# Side-chain requirements for a minibinder against a nucleoside diphosphate kinase regulator

A surface that mixes exposed hydrocarbon with acidic and basic side chains poses a chemical problem: a binder must cover the nonpolar patches without leaving the neighbouring polar groups short of partners. This site on the nucleoside diphosphate kinase regulator from Alphaproteobacteria is such a surface, spread across strands, loops and helices. The starting binder is a 63-residue helical protein.

Target sequence: MSPENNPIPSKDEPPVFFDADHAARLQDLAFAVSERIPEISDRILREIERATVVPAGSLPAHVVSIGSSVTYRDNALDRVQSVTLVMPADADIGAKRVSVLTPIGAALIGLSEGAEISWATRGGEVRWLTVLEVTPAA

Starting binder sequence: SRARDLLDLLFQQMGEDADDEEFIKMLKKFLETGDMSNFPFVLDSQKEEVKEVVREVIKELEQ

This is the structural model for those sequences.
Amino acid sequence: MSPENNPIPSKDEPPVFFDADHAARLQDLAFAVSERIPEISDRILREIERATVVPAGSLPAHVVSIGSSVTYRDNALDRVQSVTLVMPADADIGAKRVSVLTPIGAALIGLSEGAEISWATRGGEVRWLTVLEVTPAA
Amino acid sequence: SRARDLLDLLFQQMGEDADDEEFIKMLKKFLETGDMSNFPFVLDSQKEEVKEVVREVIKELEQ
Repeated sequence: MSPENNPIPSKDEPPVFFDADHAARLQDLAFAVSERIPEISDRILREIERATVVPAGSLPAHVVSIGSSVTYRDNALDRVQSVTLVMPADADIGAKRVSVLTPIGAALIGLSEGAEISWATRGGEVRWLTVLEVTPAA
Repeated sequence: SRARDLLDLLFQQMGEDADDEEFIKMLKKFLETGDMSNFPFVLDSQKEEVKEVVREVIKELEQ
């Protein structure tokens, strides 16, 4: 029996939501890269496992999805950035198109406007971001 | 600025622990060697496009 049921407030596990088609595609991608970039693969699989999955086409507009434009604050840099989140083959840093298979992309996918979440650098430093605005794919 | 935005994006995607000066040195080494080890998320087919972004960033920040 656990007598301590009053959680200490935490911002490290906000709710996540996925469209069923995108969840399936992300799961396939995560498995395909699991040996090459296991940290990203593991994170995406954990997010899918805990997510609320909605029917294809039913994802709310304020939720980050593949194709979304996302404005977020990088708390470590205290700067605001805007990116479009895309599949790996569509990545284009010069156009601010960021792959879901990056530390930032994996952290953002499935989050709602206002959410705050951590991500880890390859060196193991934990950093935080805040989702400020989400615009769905055109 | 665009160059600052792109430098931040390059760094955040790599997630390495480095200050700006150290990171710029890593980017210059990438231009010289073509070594993709610091860009695990970049596909081989995207290497030259990333090099062009890196050149743009370095040029603008060192002007």

All structures and binding effects described here are computed estimates that await experimental testing. Each trial applies swaps to the incumbent, the best binder so far, and is judged against it. Swaps carry forward only when the trial ranks better.

## The connecting loop and the helical faces

Trial 1 introduces p.Pro40Lys/p.Glu49Gln, and the modelled interface improves. Binder Pro40, in the loop before helix 3, only grazes target Arg36 and Arg122. Lysine hydrogen-bonds through its backbone to target Arg36 and rests against Ile37, although it brings positive charge near Arg122. In binder helix 3, Glu49 has no lasting contact, whereas Gln49 lies against target Asp92, plausibly because a neutral amide approaches an acid more easily. Either swap could be responsible, and both are kept.

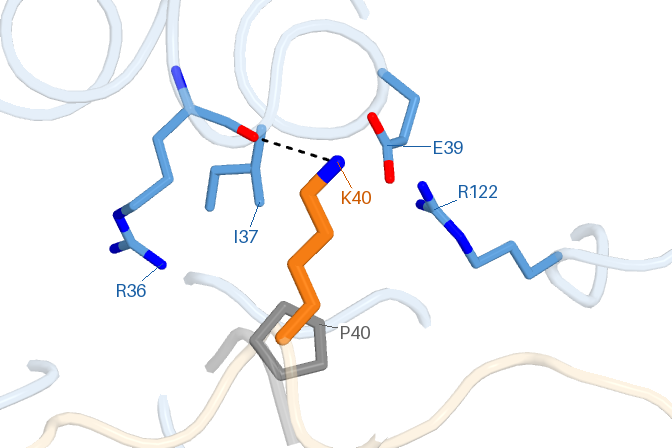
The p.Pro40Lys swap, with the old side chain gray, the new one orange, and target Arg36, Ile37, Glu39 and Arg122 blue. In every panel, a dashed line is a polar contact in that particular model; the text follows the consensus of the predictions, so the two can differ.

Trial 2, p.Phe11Lys/p.Gln13Met, comes out ahead in the prediction. In binder helix 1, Phe11 only brushes target Arg127, and lysine finds no steady partner. Binder Gln13 touches target Ile93, while methionine also reaches Thr102. A flexible nonpolar chain may suit this patch, and lysine may suit a largely exposed position. Binder Gln12 also gains packing with target Tyr72 and a hydrogen bond to target Asp74. Both swaps join the incumbent.

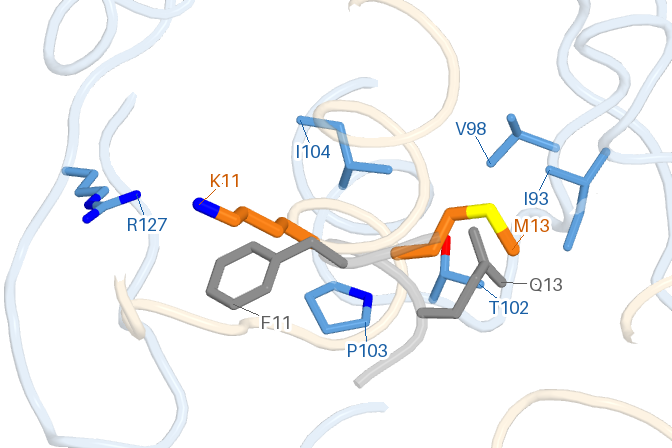
The p.Phe11Lys/p.Gln13Met swaps with target Ile93, Val98, Thr102, Pro103, Ile104 and Arg127.

## Helix 1 and its flanking contacts

Trial 3, p.Asp5Glu/p.Val50Ile, ranks about the same. Like aspartate, binder Glu5 forms a backbone hydrogen bond to target Gln81 and a salt bridge to target Lys96, though it no longer packs against that lysine. Binder Ile50 meets target Ile93 as valine does, so the chemistry changes little.

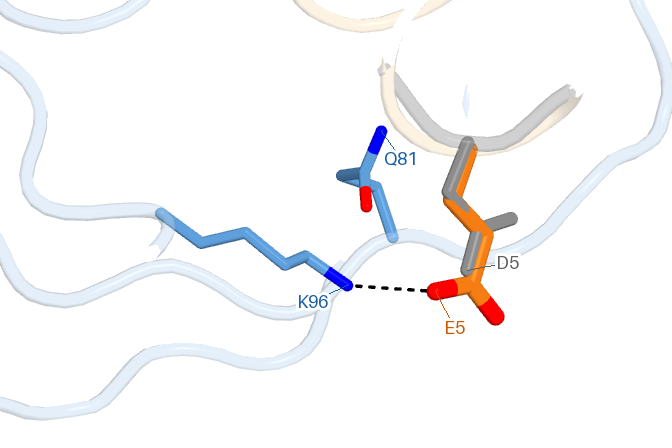
The p.Asp5Glu swap beside target Gln81 and Lys96.

With p.Asp5Glu/p.Glu22Asp in trial 4, the modelled interaction is essentially unchanged. Binder Glu5 again preserves the polar links to target Gln81 and Lys96. Binder position 22, in helix 2, makes no stable target contact with either acid.

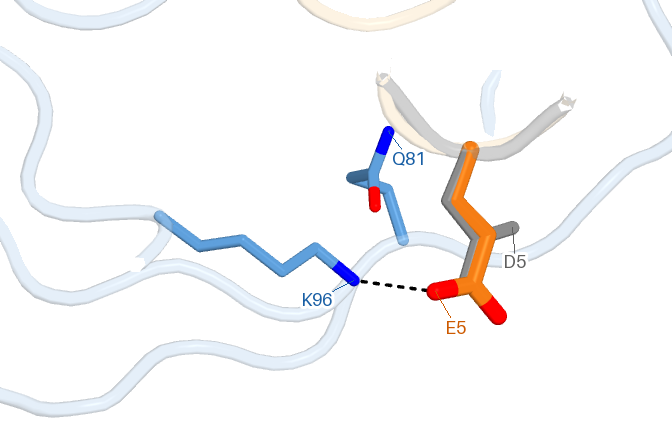
Target Gln81 and Lys96 around the p.Asp5Glu swap.

Trial 5 makes p.Gln12Arg/p.Lys40Asp, and the modelled interface deteriorates. Binder Gln12 hydrogen-bonds to target Tyr72 and Asp74. Arginine forms a salt bridge with that aspartate but leaves the tyrosine. Meanwhile, binder Asp40 forfeits the salt bridge that Lys40 makes with target Glu39 in the incumbent. Either loss may outweigh the new ion pairing.

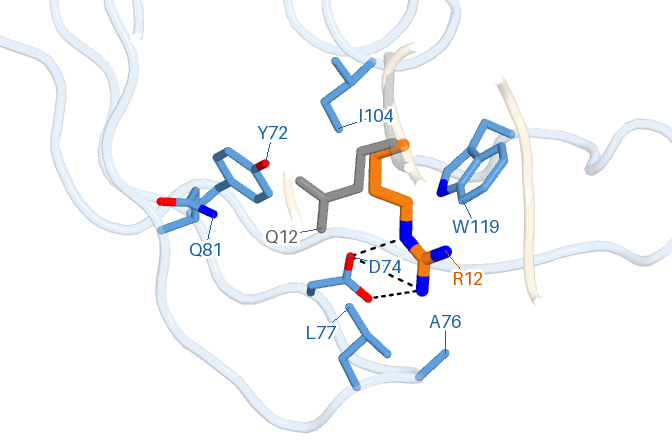
The p.Gln12Arg swap among target Tyr72, Asp74, Leu77, Ile104 and Trp119.

In trial 6, p.Phe41Tyr/p.Leu43Gln leaves the ranking about level. Binder Phe41 nestles among target Ile37, Ile40, Thr102 and Pro103. Tyrosine preserves this packing and adds a hydrogen bond to target Glu39, while binder Gln43 engages target Pro88 more fully than leucine does. The additions bring no clear benefit, perhaps because polar groups must shed water to make them.

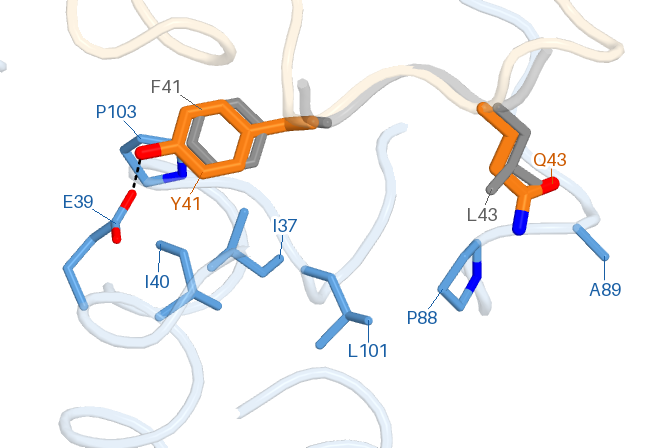
The p.Phe41Tyr/p.Leu43Gln swaps with target Ile37, Glu39, Ile40, Pro88 and Pro103.

Trial 7, p.Leu9Tyr/p.Gly15Leu, ranks far worse. Binder Leu9 fits against target Gln81, Val83, Lys96 and Val98. Tyrosine shifts toward target Ile93 and leaves Gln81 and Val83. Just beyond helix 1, binder Gly15 makes a backbone-to-backbone hydrogen bond with target Arg122, which leucine trades for packing around target Trp119. Extra bulk at either position may unseat the helix, consistent with binder Arg2 and Arg4 losing their contacts.

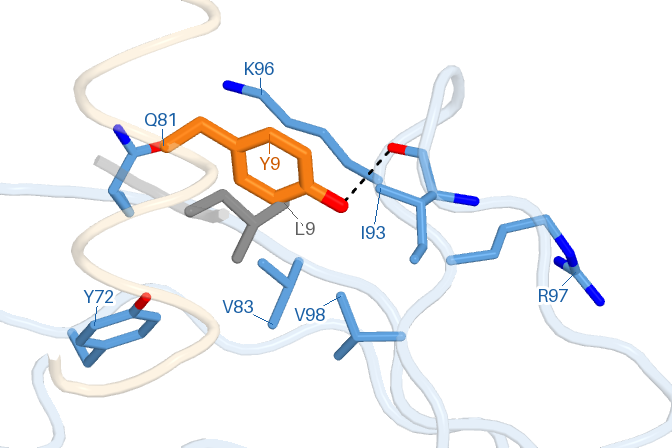
The p.Leu9Tyr swap among target Gln81, Val83, Ile93, Lys96 and Val98.

Trial 8 brings p.Met14Asp/p.Gln46Asn, and the modelled interaction gets weaker. Binder Met14 has only marginal contacts, and aspartate gains a salt bridge to target Arg122. However, binder Asn46 loses the hydrogen bond from Gln46 to the backbone of target Pro88, probably because it is one methylene shorter. The backbone bond from binder Lys40 to target Arg36 also disappears.

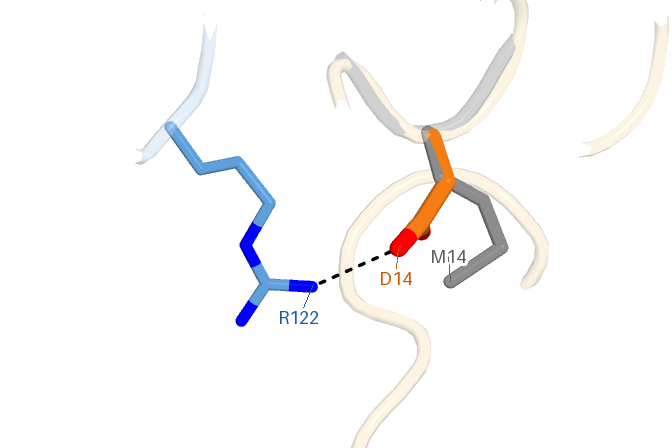
The p.Met14Asp swap beside target Arg122.

In trial 9, p.Asp5Pro/p.Asn38Thr roughly ties with the incumbent. Binder Pro5 keeps the backbone hydrogen bond to target Gln81 but gives up target Lys96, and binder Thr38 lacks asparagine's hydrogen bond to target Arg122. Both lost side-chain interactions therefore appear dispensable.

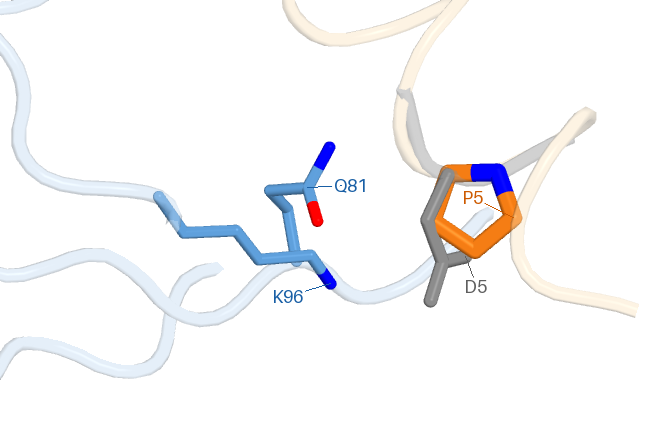
The p.Asp5Pro swap with target Gln81 and Lys96.

Trial 10, p.Leu9Ser/p.Gly15Asp, comes out far behind in the prediction. Small, polar binder Ser9 only skims the surface that leucine covers, and binder Asp5 loses its bond to target Gln81. Binder Asp15 hydrogen-bonds to target Trp119 and the Arg122 backbone, but glycine's backbone-to-backbone link is gone. Because the same positions change together in trial 7, their contributions remain entangled.

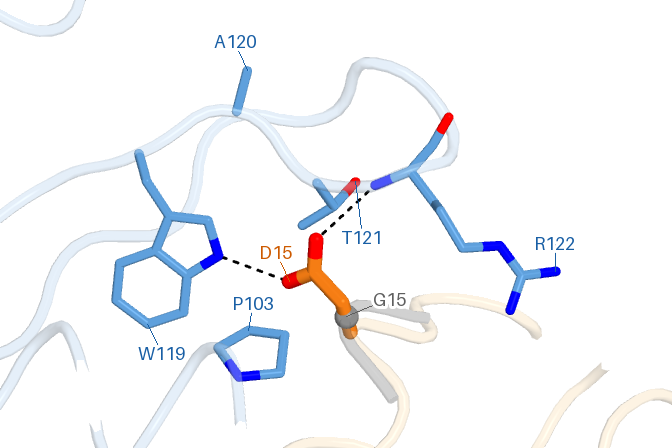
The p.Gly15Asp swap among target Pro103, Trp119, Ala120, Thr121 and Arg122.

With p.Asp5Phe/p.Gln49Glu, trial 11 ranks worse. Binder Phe5 lies against target Gln81 and Lys96 without a salt bridge, and binder Leu9 loses contact with both. Binder Glu49 gives up glutamine's contact with target Asp92. Since proline drops the same salt bridge without evident cost, crowding by the ring or repulsion between the acids is a likelier explanation.

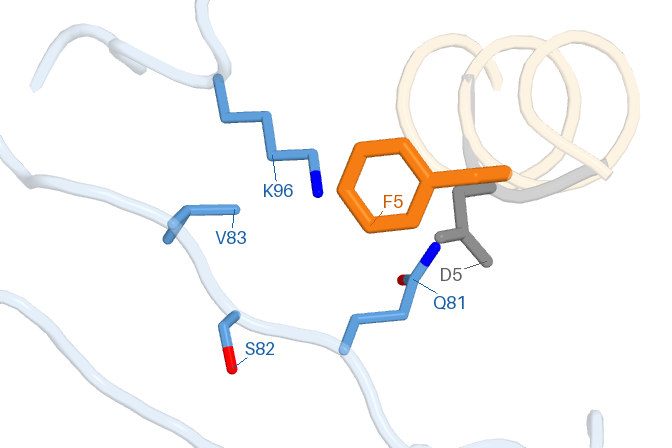
The p.Asp5Phe swap with target Gln81, Ser82, Val83 and Lys96.

Trial 12 combines p.Asp5Glu/p.Asp19Ser, and the modelled interface holds about steady. Binder Glu5 retains the bonds to target Gln81 and Lys96, while binder loop position 19 has no persistent target contact before or after the swap.

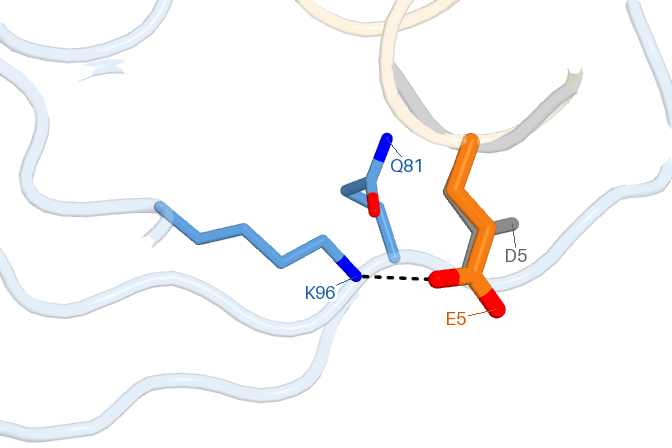
The p.Asp5Glu swap next to target Gln81 and Lys96.

## Around target Tyr72, Trp119 and Arg122

In trial 13, p.Gln12Tyr/p.Met13Ile makes the modelled interaction weaker. Binder Tyr12 keeps a hydrogen bond to target Asp74 and extends to Trp119 and Leu129, but loses the hydrogen bond to target Tyr72. Binder Ile13 retains methionine's partners and adds target Val98. Broader packing apparently fails to offset either the lost bond or the constraints of a β-branched residue in a helix.

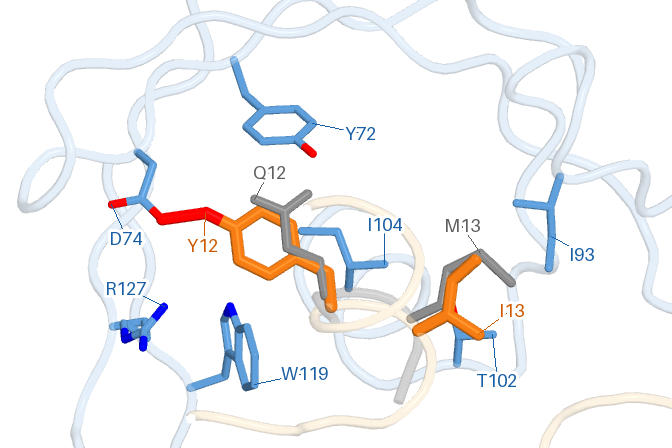
The p.Gln12Tyr/p.Met13Ile swaps with target Tyr72, Asp74, Ile93, Thr102, Ile104 and Trp119.

Trial 14, p.Met26Glu/p.Asn38Asp, comes out about even in the prediction. In binder helix 2, Glu26 turns methionine's glancing contact with target Arg122 into a salt bridge, while binder Asp38 loses asparagine's hydrogen bond to the same arginine. The changes may cancel, or neither may matter much.

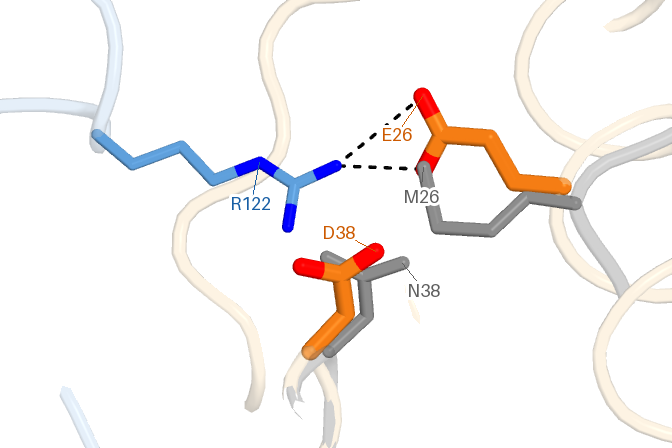
The p.Met26Glu/p.Asn38Asp swaps around target Arg122.

Trial 15 introduces p.Gln12Trp/p.Phe41Gln, and the modelled interface deteriorates sharply. Binder Trp12 still hydrogen-bonds to target Asp74 but abandons Tyr72 for the region around target Trp119. Binder Gln41 touches target Leu101 and Thr102, giving up phenylalanine's contacts with target Ile37, Ile40 and Pro103. Uncovering this hydrophobic patch may explain why the decline exceeds those in the other trials at binder position 12.

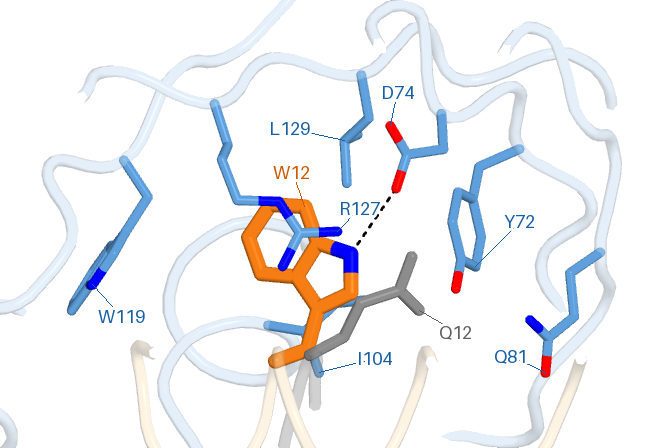
The p.Gln12Trp swap among target Tyr72, Asp74, Ile104, Trp119, Arg127 and Leu129.

In trial 16, p.Leu10Ala/p.Gly15Arg falls behind in the prediction. Binder Leu10 rests on target Ile93, which alanine scarcely reaches. Binder Arg15 keeps the backbone bond to target Arg122 and adds one to the backbone of target Ala120, yet binder Leu9 and Gln12 each lose some packing. Reduced nonpolar cover, or displacement by the large arginine, could account for the result.

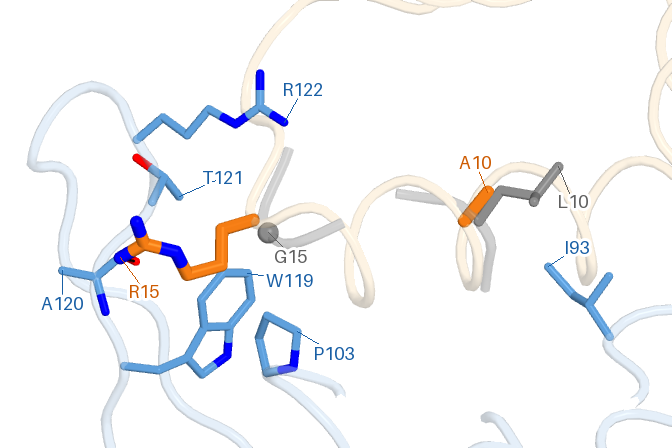
The p.Leu10Ala/p.Gly15Arg swaps with target Ile93, Pro103, Trp119, Ala120, Thr121 and Arg122.

## Around target Arg79 and Pro88

Trial 17, p.Arg4Lys/p.Gln46Gly, ranks worse. Binder Lys4, like arginine, lies against the similarly charged target Arg79. Binder Gly46 loses the hydrogen bond to the backbone of target Pro88 and may loosen helix 3. As in trial 8, binder Lys40 also loses its bond to target Arg36. The parallel implicates binder position 46, although neither trial isolates it.

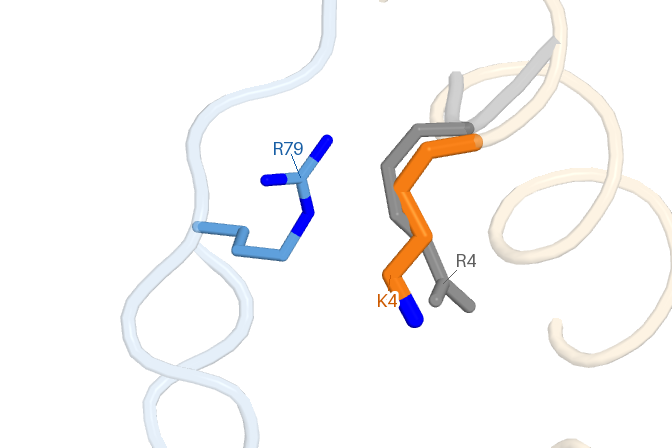
The p.Arg4Lys swap beside target Arg79.

## The whole interface

The best design overall comes from trial 2 and carries p.Phe11Lys/p.Gln13Met/p.Pro40Lys/p.Glu49Gln. It ranks far better than the starting binder, and its interface is predicted with confidence.

Final binder sequence: SRARDLLDLLKQMMGEDADDEEFIKMLKKFLETGDMSNFKFVLDSQKEQVKEVVREVIKELEQ

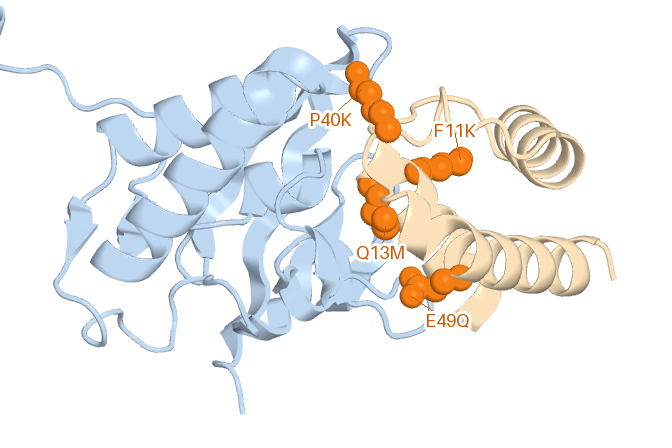
The final complex, with the target pale blue, the binder pale orange, and side chains that differ from the start as orange spheres.

Because the swaps come in pairs, preferences at single positions are inferences. The predictions favor fitted nonpolar side chains: binder Leu9 against target Val83 and Val98, binder Leu10 and Met13 around target Ile93, and phenylalanine or tyrosine at binder position 41 over target Ile37, Ile40 and Pro103.

Among polar contacts, they favor binder Gln12 bridging target Tyr72 and Asp74, binder Gln46 reaching the backbone of target Pro88, neutral binder Gln49 beside target Asp92, and binder Lys40 near target Glu39. Glycine is preferred at binder position 15, where the two backbones meet. Binder position 11 needs no aromatic ring, position 5 accepts glutamate or proline, and positions 19, 22, 26, 38, 43 and 50 tolerate the swaps tried.

The predictions disfavor added bulk at binder positions 9, 12 and 15, shorter side chains at 9, 10 and 46, loss of the ring at 41, and acids at 40 and 49. Designs that gain a salt bridge or extra packing while sacrificing these fitted contacts rank worse.